Mutational analysis of a nanobody against a thioesterase domain-containing protein

The target is a thioesterase domain-containing protein from Gammaproteobacteria.

Target sequence: MMFRRQTTLEQLNALSRNTLMEPLGIVFTELGTDFLRATMPVGTRTHQPYGLLHGGASAALAETLGSTAAGLCVGEDEGVVGIEINANHLRGVREGVVTGTARPLHVGRSTQVWEMRIEDAAGELVCISRLTLAVIRRRS

Starting nanobody, numbered sequentially along the chain: QVQLQESGGGLVQPGGSLRLSCAASGDTSGLVLMGWYRQSPGKQRELVATITKHGDTFHVYSVKGRFTISRENAKNAWYLQMNSLKPEDTGVYYCHAQDYLWFQSWGQGTQVTVSS

Here is the predicted structure of the unmutated complex.
């Protein structure tokens, strides 16, 4: 099993209260054996000035997915911290819901890299993103 | 580093109540999630309840309405009030904390036995 920490979708979504995830409407919807999925509505709270999904909102969804998935993959004596995220915005979305899926590219002893694919309701790719994280350890 | 110490376990009849306490010491300033897990014989450790630094709570379905997690900020402590206990609640209960970097700390565990 890729994920080493026990959790549920309910626990993950409870942690979203009083965070950036709440005003953006990000909701975790599926925790698989090697992926994490979430939705985000497309509307005035996530729009950029011309009424399309804001690229920054897409990046926030991607960051949320990748960092949560990465944290679920570390051991009891390990922590994780994000280093870099990139995002390429490939399609405009005016309304509805986008779905993001994080899958691992590398889950190593010292670093992790996750890929997030954000898709519209028709399954078309809206944003592709990668997040790099450092695995950190308590000093003995 | 954070050290956790549980107390309040014991033997109780079905329908009874217990209150578990977890005292945290050390560098507690970075804790963001606190909670309780339990382990029944022959099973994996399972989540029971959590509370965030902002007071938001979560309880698993099997204990919702019977167990209540709470937190006392001034004492760096959190509690599990267990009411209407059932034999299936028997197990070793562990307090747990996670900091902002995903580091975890565990208590040593306290036995809860529900038996007639």
């Amino acid at each position: 099993m890729m994920f080493r920490r026990q959790t549920t979708l309910e626990q993950l979504n409870a942690l979203s209260r009083n965070t950036l995830m709440e005003p953006l409407g990000i909701v975790f919807t599926e925790l698989g054996t090697d992926f994490l999925r979430a939705t985000m509505p497309v509307g005035t709270r996530t729009h950029q000035p011309y009424g399309l999904l804001h690229g920054g909102a897409s990046a926030a969804l991607a960051e949320t997915l990748g960092s949560t998935a990465a944290g679920l993959c570390v051991g009891e004596d390990e922590g994780v911290v994000g280093i870099e995220i990139n995002a390429n915005h490939l399609r405009g979305v005016r309304e509805g819901v986008v779905t993001g899926t994080a899958r691992p590219l590398h889950v190593g002893r010292s670093t992790q890299v996750w890929e997030m694919r954000i898709e519209d309701a028709a399954g078309e790719l809206v944003c592709i993103s990668r997040l790099t994280l450092a695995v950190i350890r308590r000093r003995s | 580093q954070v050290q956790l110490q549980e107390s309040g376990g014991g033997l109780v009849q079905p329908g009874g109540s217990l209150r578990l306490s977890c005292a945290a010491s050390g560098d507690t300033s970075g804790l963001v999630l606190m909670g309780w897990y339990r382990q029944s014989p022959g099973k994996q450790r399972e989540l029971v309840a959590t509370i965030t630094k902002h007071g938001d709570t979560f309880h698993v379905y099997s204990v919702k309405g019977r167990f209540t997690i709470s937190r006392e900020n001034a004492k760096n402590a959190w509690y599990l009030q267990m009411n209407s206990l059932k034999p299936e609640d028997t197990g070793v209960y562990y307090c747990h904390a996670q900091d902002y970097l995903w580091f975890q700390s565990w208590g040593q565990g306290t036995q809860v036995t529900v038996s007639s």

All structures and effects on binding described here are computational predictions, not measurements.

1. L33V+L101E+Q104D is flagged for a large predicted loss of affinity against the starting design, which remains the reference. Originally, binder Leu33 rests on target Leu15, Leu101 pairs backbones with target Val80 and touches Ile136, and Gln104 contacts target Arg5 and Arg138. The variant cannot be placed reliably on the target. A charge at position 101, among hydrophobic neighbours, is a plausible cause, but no mutation is isolated.

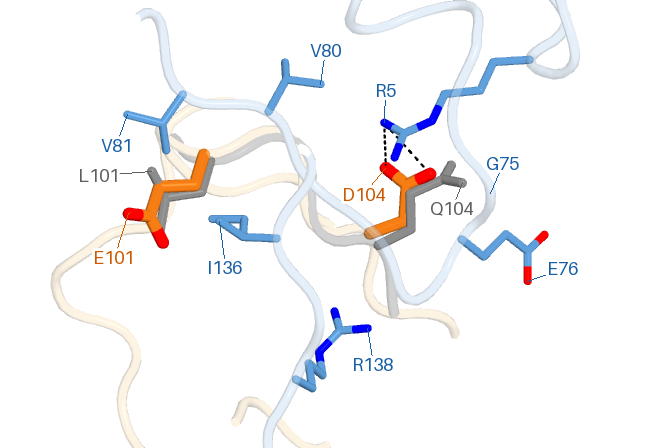
L101E and Q104D near target Arg5, Val80, Ile136 and Arg138, with old side chains gray, new ones orange and target residues blue. Throughout, dashed lines are the polar contacts of just the one model drawn; the text goes by what most predictions agree on, which may be fewer bonds.

2. Against the reference, L101F is predicted to tie on binding and is not kept. This CDR3 position retains its backbone hydrogen bond with target Val80 and its contact with Ile136, while the ring adds Val81. Either hydrophobic side chain appears to suit this surface.

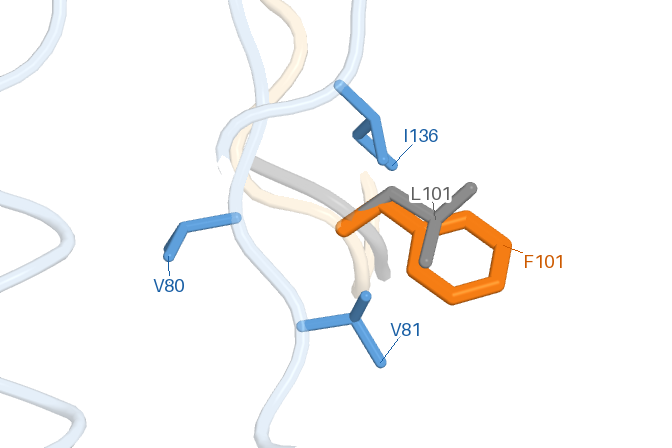
L101F beside target Val80, Val81 and Ile136.

3. The modelled interface after W102Y is less stable, so tryptophan stays. Binder Trp102 lies against target Thr68, Gly71, Leu72 and Val80. Tyrosine keeps the backbone hydrogen bond to target Arg5 and adds a bond to the Ser67 backbone, but loses Thr68 and Leu72. The larger indole's packing probably outweighs the polar gains, including new bonds from binder Gln104 and Trp106 to target Glu76.

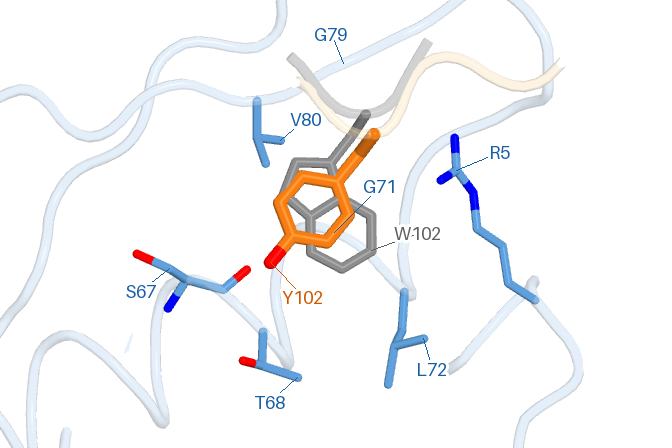
W102Y among target Ser67, Thr68, Gly71, Leu72 and Val80.

4. Given D56N, the variant is expected to equal the reference in binding and is set aside. In CDR2, the neutral amide exchanges a salt bridge with target Arg17 for hydrogen bonds to that residue's backbone and to Asn18. These interactions may roughly compensate for one another.

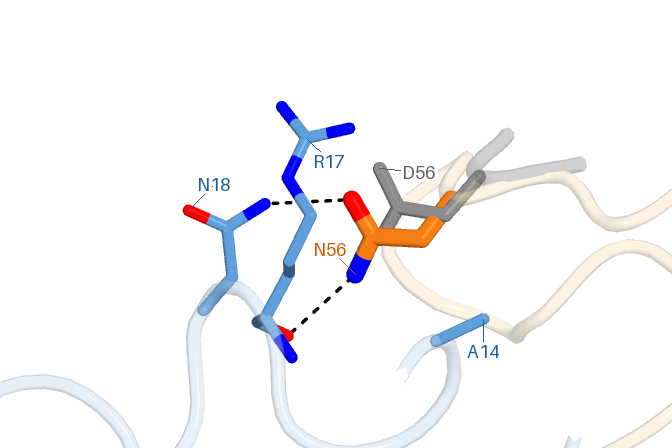
D56N beside target Ala14, Arg17 and Asn18.

5. The S105D variant's engagement with the target is predicted to intensify, and it becomes the reference. Binder Ser105, in CDR3, only grazes target Arg138, whereas aspartate forms a salt bridge with it. Binder Trp106 also gains a hydrogen bond to target Glu76, while binder Gln104 loses its backbone bond to Arg138. Charge pairing is the likeliest source of the gain.

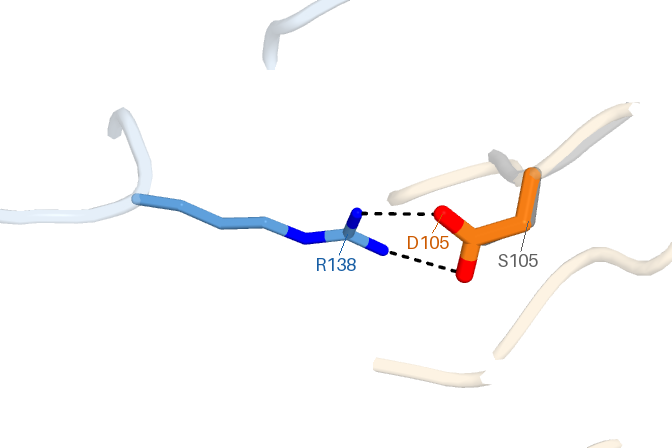
S105D beside target Arg138.

6. With D56N in place on the new reference, predicted binding stays level, and Asp56 is retained. The salt bridge again gives way to hydrogen bonds with target Arg17 and Asn18. Binder Phe58 now reaches target Gln11, and binder Lys64 pairs with target Glu10, without evident net benefit.

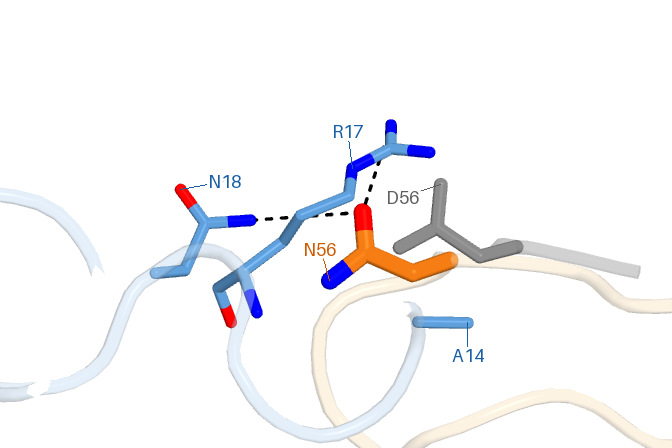
D56N with target Ala14, Arg17 and Asn18.

7. L101F, now alongside Asp105, is flagged as neutral for predicted affinity and is not adopted. Leucine already touches target Val81 and Ile136 in this reference, so the ring reaches no new partner. The backbone bond from binder Gln104 to target Arg138 returns.

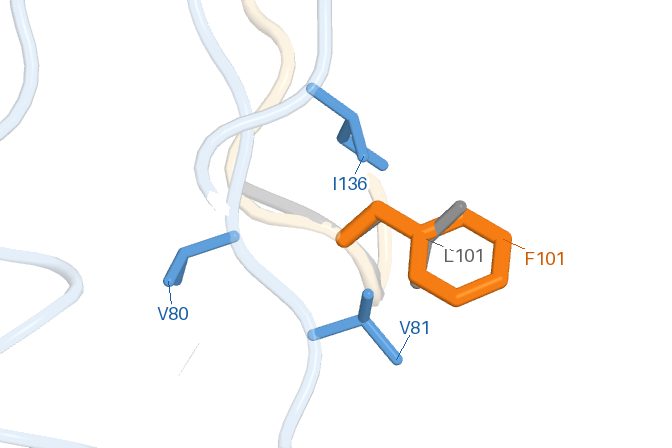
L101F with target Val80, Val81 and Ile136.

8. Against the reference, T50F+T57K is computed to tie on binding, and neither mutation is kept. Binder Thr50 scarcely reaches target Gln11, whereas Phe50 settles on Leu15; position 57 has no lasting contact in either form. Binder Leu47 and Phe58 gain packing against target Gln11. These gains may be offset by the loss of framework hydrogen bonds to target Gln6 and of binder Thr52's packing against Leu15.

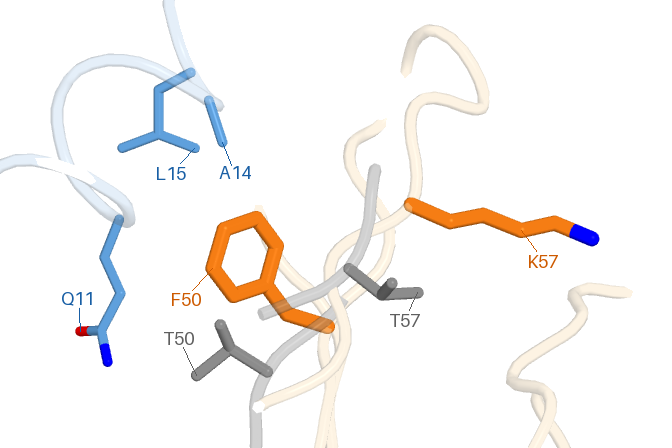
T50F and T57K with target Gln11, Ala14 and Leu15.

9. The modelled interface after L33I+T50F+L101F is more stable, and all three mutations enter the reference. Binder Ile33, in CDR1, keeps the contact with target Leu15, and Phe50 joins it there, with the same surrounding shifts as in trial 8. Binder Phe101 preserves leucine's contacts. Ile33 and Phe50 may fit around Leu15 better together, but the contacts do not explain the difference from the earlier ties, and the credit belongs to the combination.

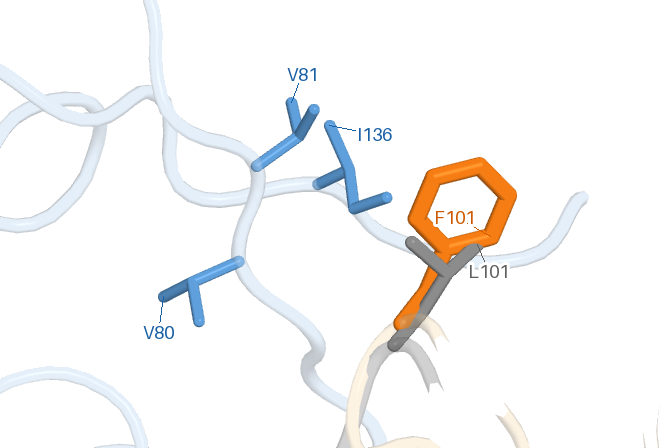
L101F next to target Val80, Val81 and Ile136.

10. Given K53P, the variant is expected to match the reference in binding, and Lys53 stays. Neither residue makes a persistent contact with the target, and CDR2 apparently tolerates proline's restricted backbone here.

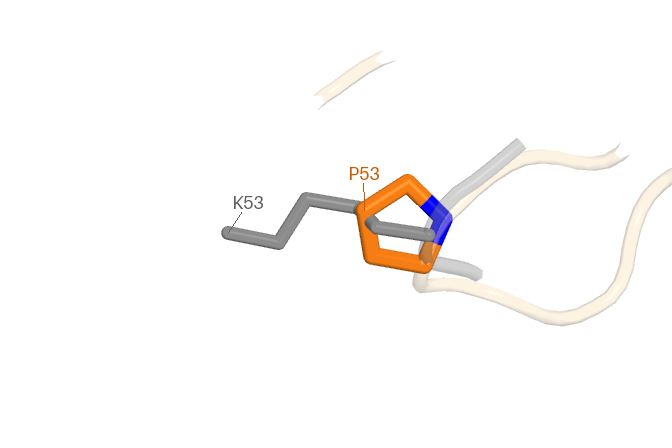
K53P, with no target residue near enough to be drawn.

11. The F58Y+F103I variant's engagement with the target is predicted to fade, and the pair is dropped. Binder Tyr58 retains packing against target Glu10, Gln11 and Ala14 and adds a hydrogen bond to Glu10. Binder Phe103 spans target Asp77 to Gly79 and Ile136 to Arg138, but isoleucine reaches only Ile136 and Arg138. Losing the ring that bridges these segments is the more plausible cause.

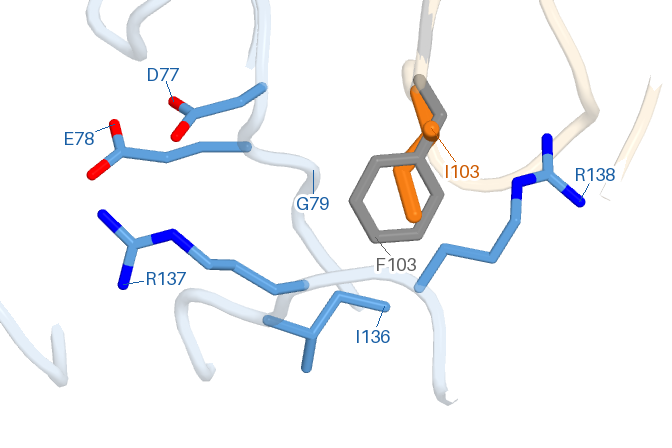
F103I with target Asp77 to Gly79 and Ile136 to Arg138.

12. With T52S+D56N in place, predicted binding rises, and this variant becomes the reference. Binder position 52 only brushes target Leu15 before and after. Binder Asp56 enters this trial hydrogen-bonded to target Asn18, with no Arg17 salt bridge to lose. Asn56 instead bonds to the backbones of target Leu15 and Arg17 and lies against both. The smaller serine or the mutations from trial 9 may let the amide sit better than in trials 4 and 6, though their effects are not separated.

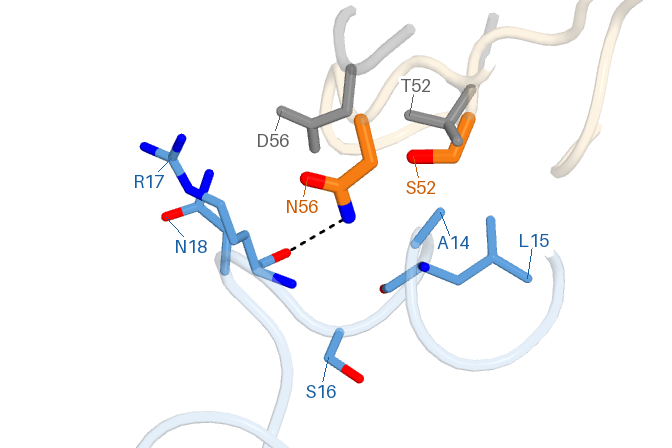
T52S and D56N beside target Ala14 to Asn18.

13. H54L is flagged as making little difference to predicted affinity and is not kept. Binder His54 rests on target Thr19, while leucine only skims Arg17, Asn18 and Thr19. The histidine contact therefore seems to contribute little.

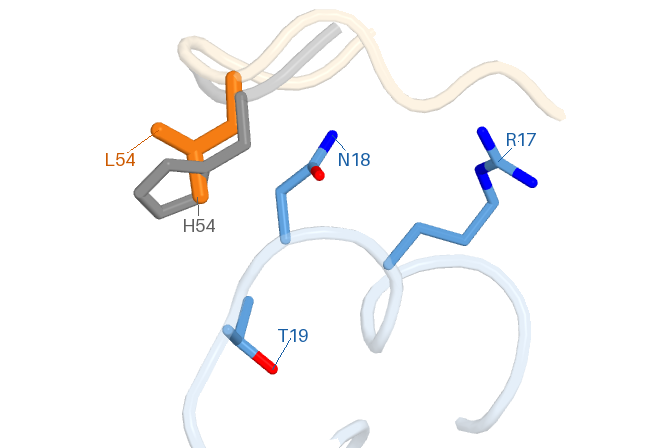
H54L near target Arg17, Asn18 and Thr19.

14. Against the reference, F58Y is predicted to tie on binding, so Phe58 remains. Both rings cover target Glu10, Gln11 and Ala14, and this time the hydroxyl forms no bond to the target. This points to F103I as the liability in trial 11, although the background differs.

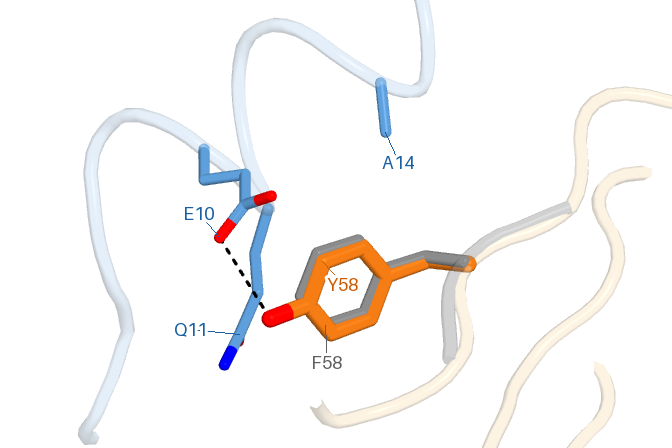
F58Y beside target Glu10, Gln11 and Ala14.

15. The modelled interface after I33V+S52L+F103G is far less stable, and the reference stands. Binder Val33 nearly loses target Leu15, while Leu52 gains packing against it. Gly103, lacking a side chain, gives up almost all of phenylalanine's contacts, and binder Asn56 loses its bond to the Leu15 backbone. Removal of the ring probably matters, in line with trial 11, but the changes around Leu15 may share the cost.

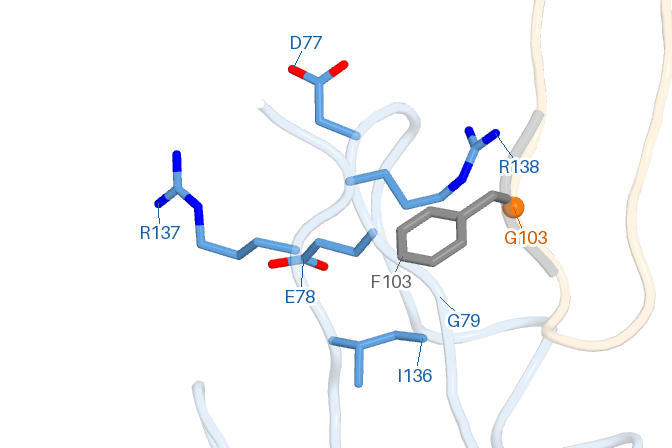
F103G with target Asp77 to Gly79 and Ile136 to Arg138.

16. Given I33L+F50T+Y100P, the variant is expected to fall short of the reference in binding and is discarded. Restoring binder Leu33 and Thr50 reduces their packing against target Leu15 and Gln11 to glancing contact, which suggests that Ile33 and Phe50 are useful. Position 100 has no steady contact either way, but proline could also strain CDR3.

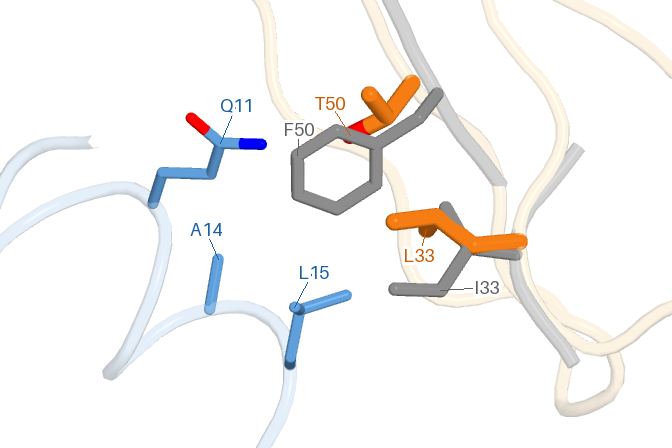
F50T and I33L near target Gln11, Ala14 and Leu15.

17. The T57A+F58I variant's engagement with the target is predicted to weaken, leaving the reference unchanged. Binder position 57 shifts its marginal contact from target Ala14 to Arg17, and Ile58 touches the same residues as phenylalanine. The contacts do not explain the loss; a flat ring may cover this helix better than a branched side chain, but T57A cannot be excluded.

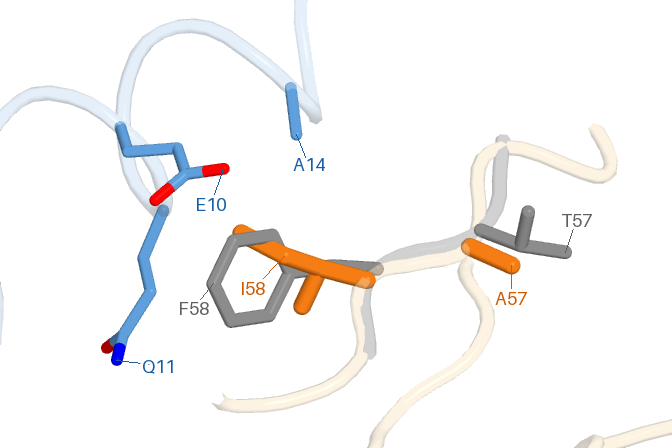
F58I and T57A near target Glu10, Gln11 and Ala14.

The best design is that of trial 12, which carries L33I+T50F+T52S+D56N+L101F+S105D. Its interface is confidently modelled, and it is predicted to bind far better than the starting nanobody.

Final sequence: QVQLQESGGGLVQPGGSLRLSCAASGDTSGLVIMGWYRQSPGKQRELVAFISKHGNTFHVYSVKGRFTISRENAKNAWYLQMNSLKPEDTGVYYCHAQDYFWFQDWGQGTQVTVSS

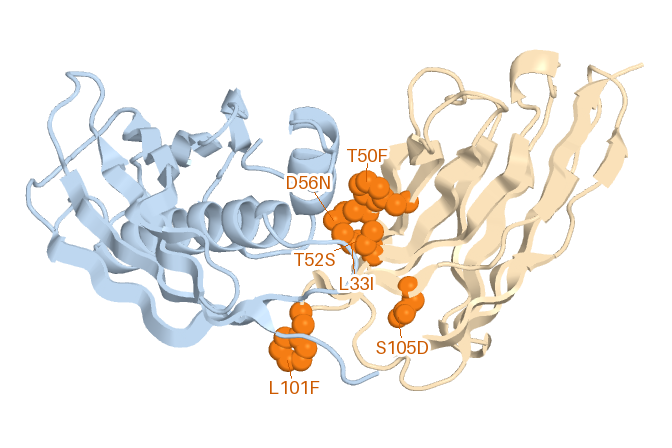
The final complex, with the target pale blue, the binder pale orange and side chains that differ from the start as orange spheres.

The predictions favor a CDR3 with large aromatic side chains: Trp102 against target Gly71, Leu72 and Val80, and Phe103 between the target segments around Gly79 and Ile136. Binder position 101 accepts leucine or phenylalanine beside its backbone pairing with target Val80, and an aspartate at 105 complements target Arg138.

Around target Leu15, they favor binder Ile33 and Phe50 as hydrophobic partners, with Ser52 accompanying an Asn56 that bonds to the target backbone; these gains appear only in combinations. Phenylalanine or tyrosine suits binder position 58, while positions 53 and 54 tolerate the substitutions tried. The changes to avoid are a smaller ring at 102 and, on the evidence of combined mutations, loss of the ring at 103, 58 or 50 and acidic residues at 101 and 104 together.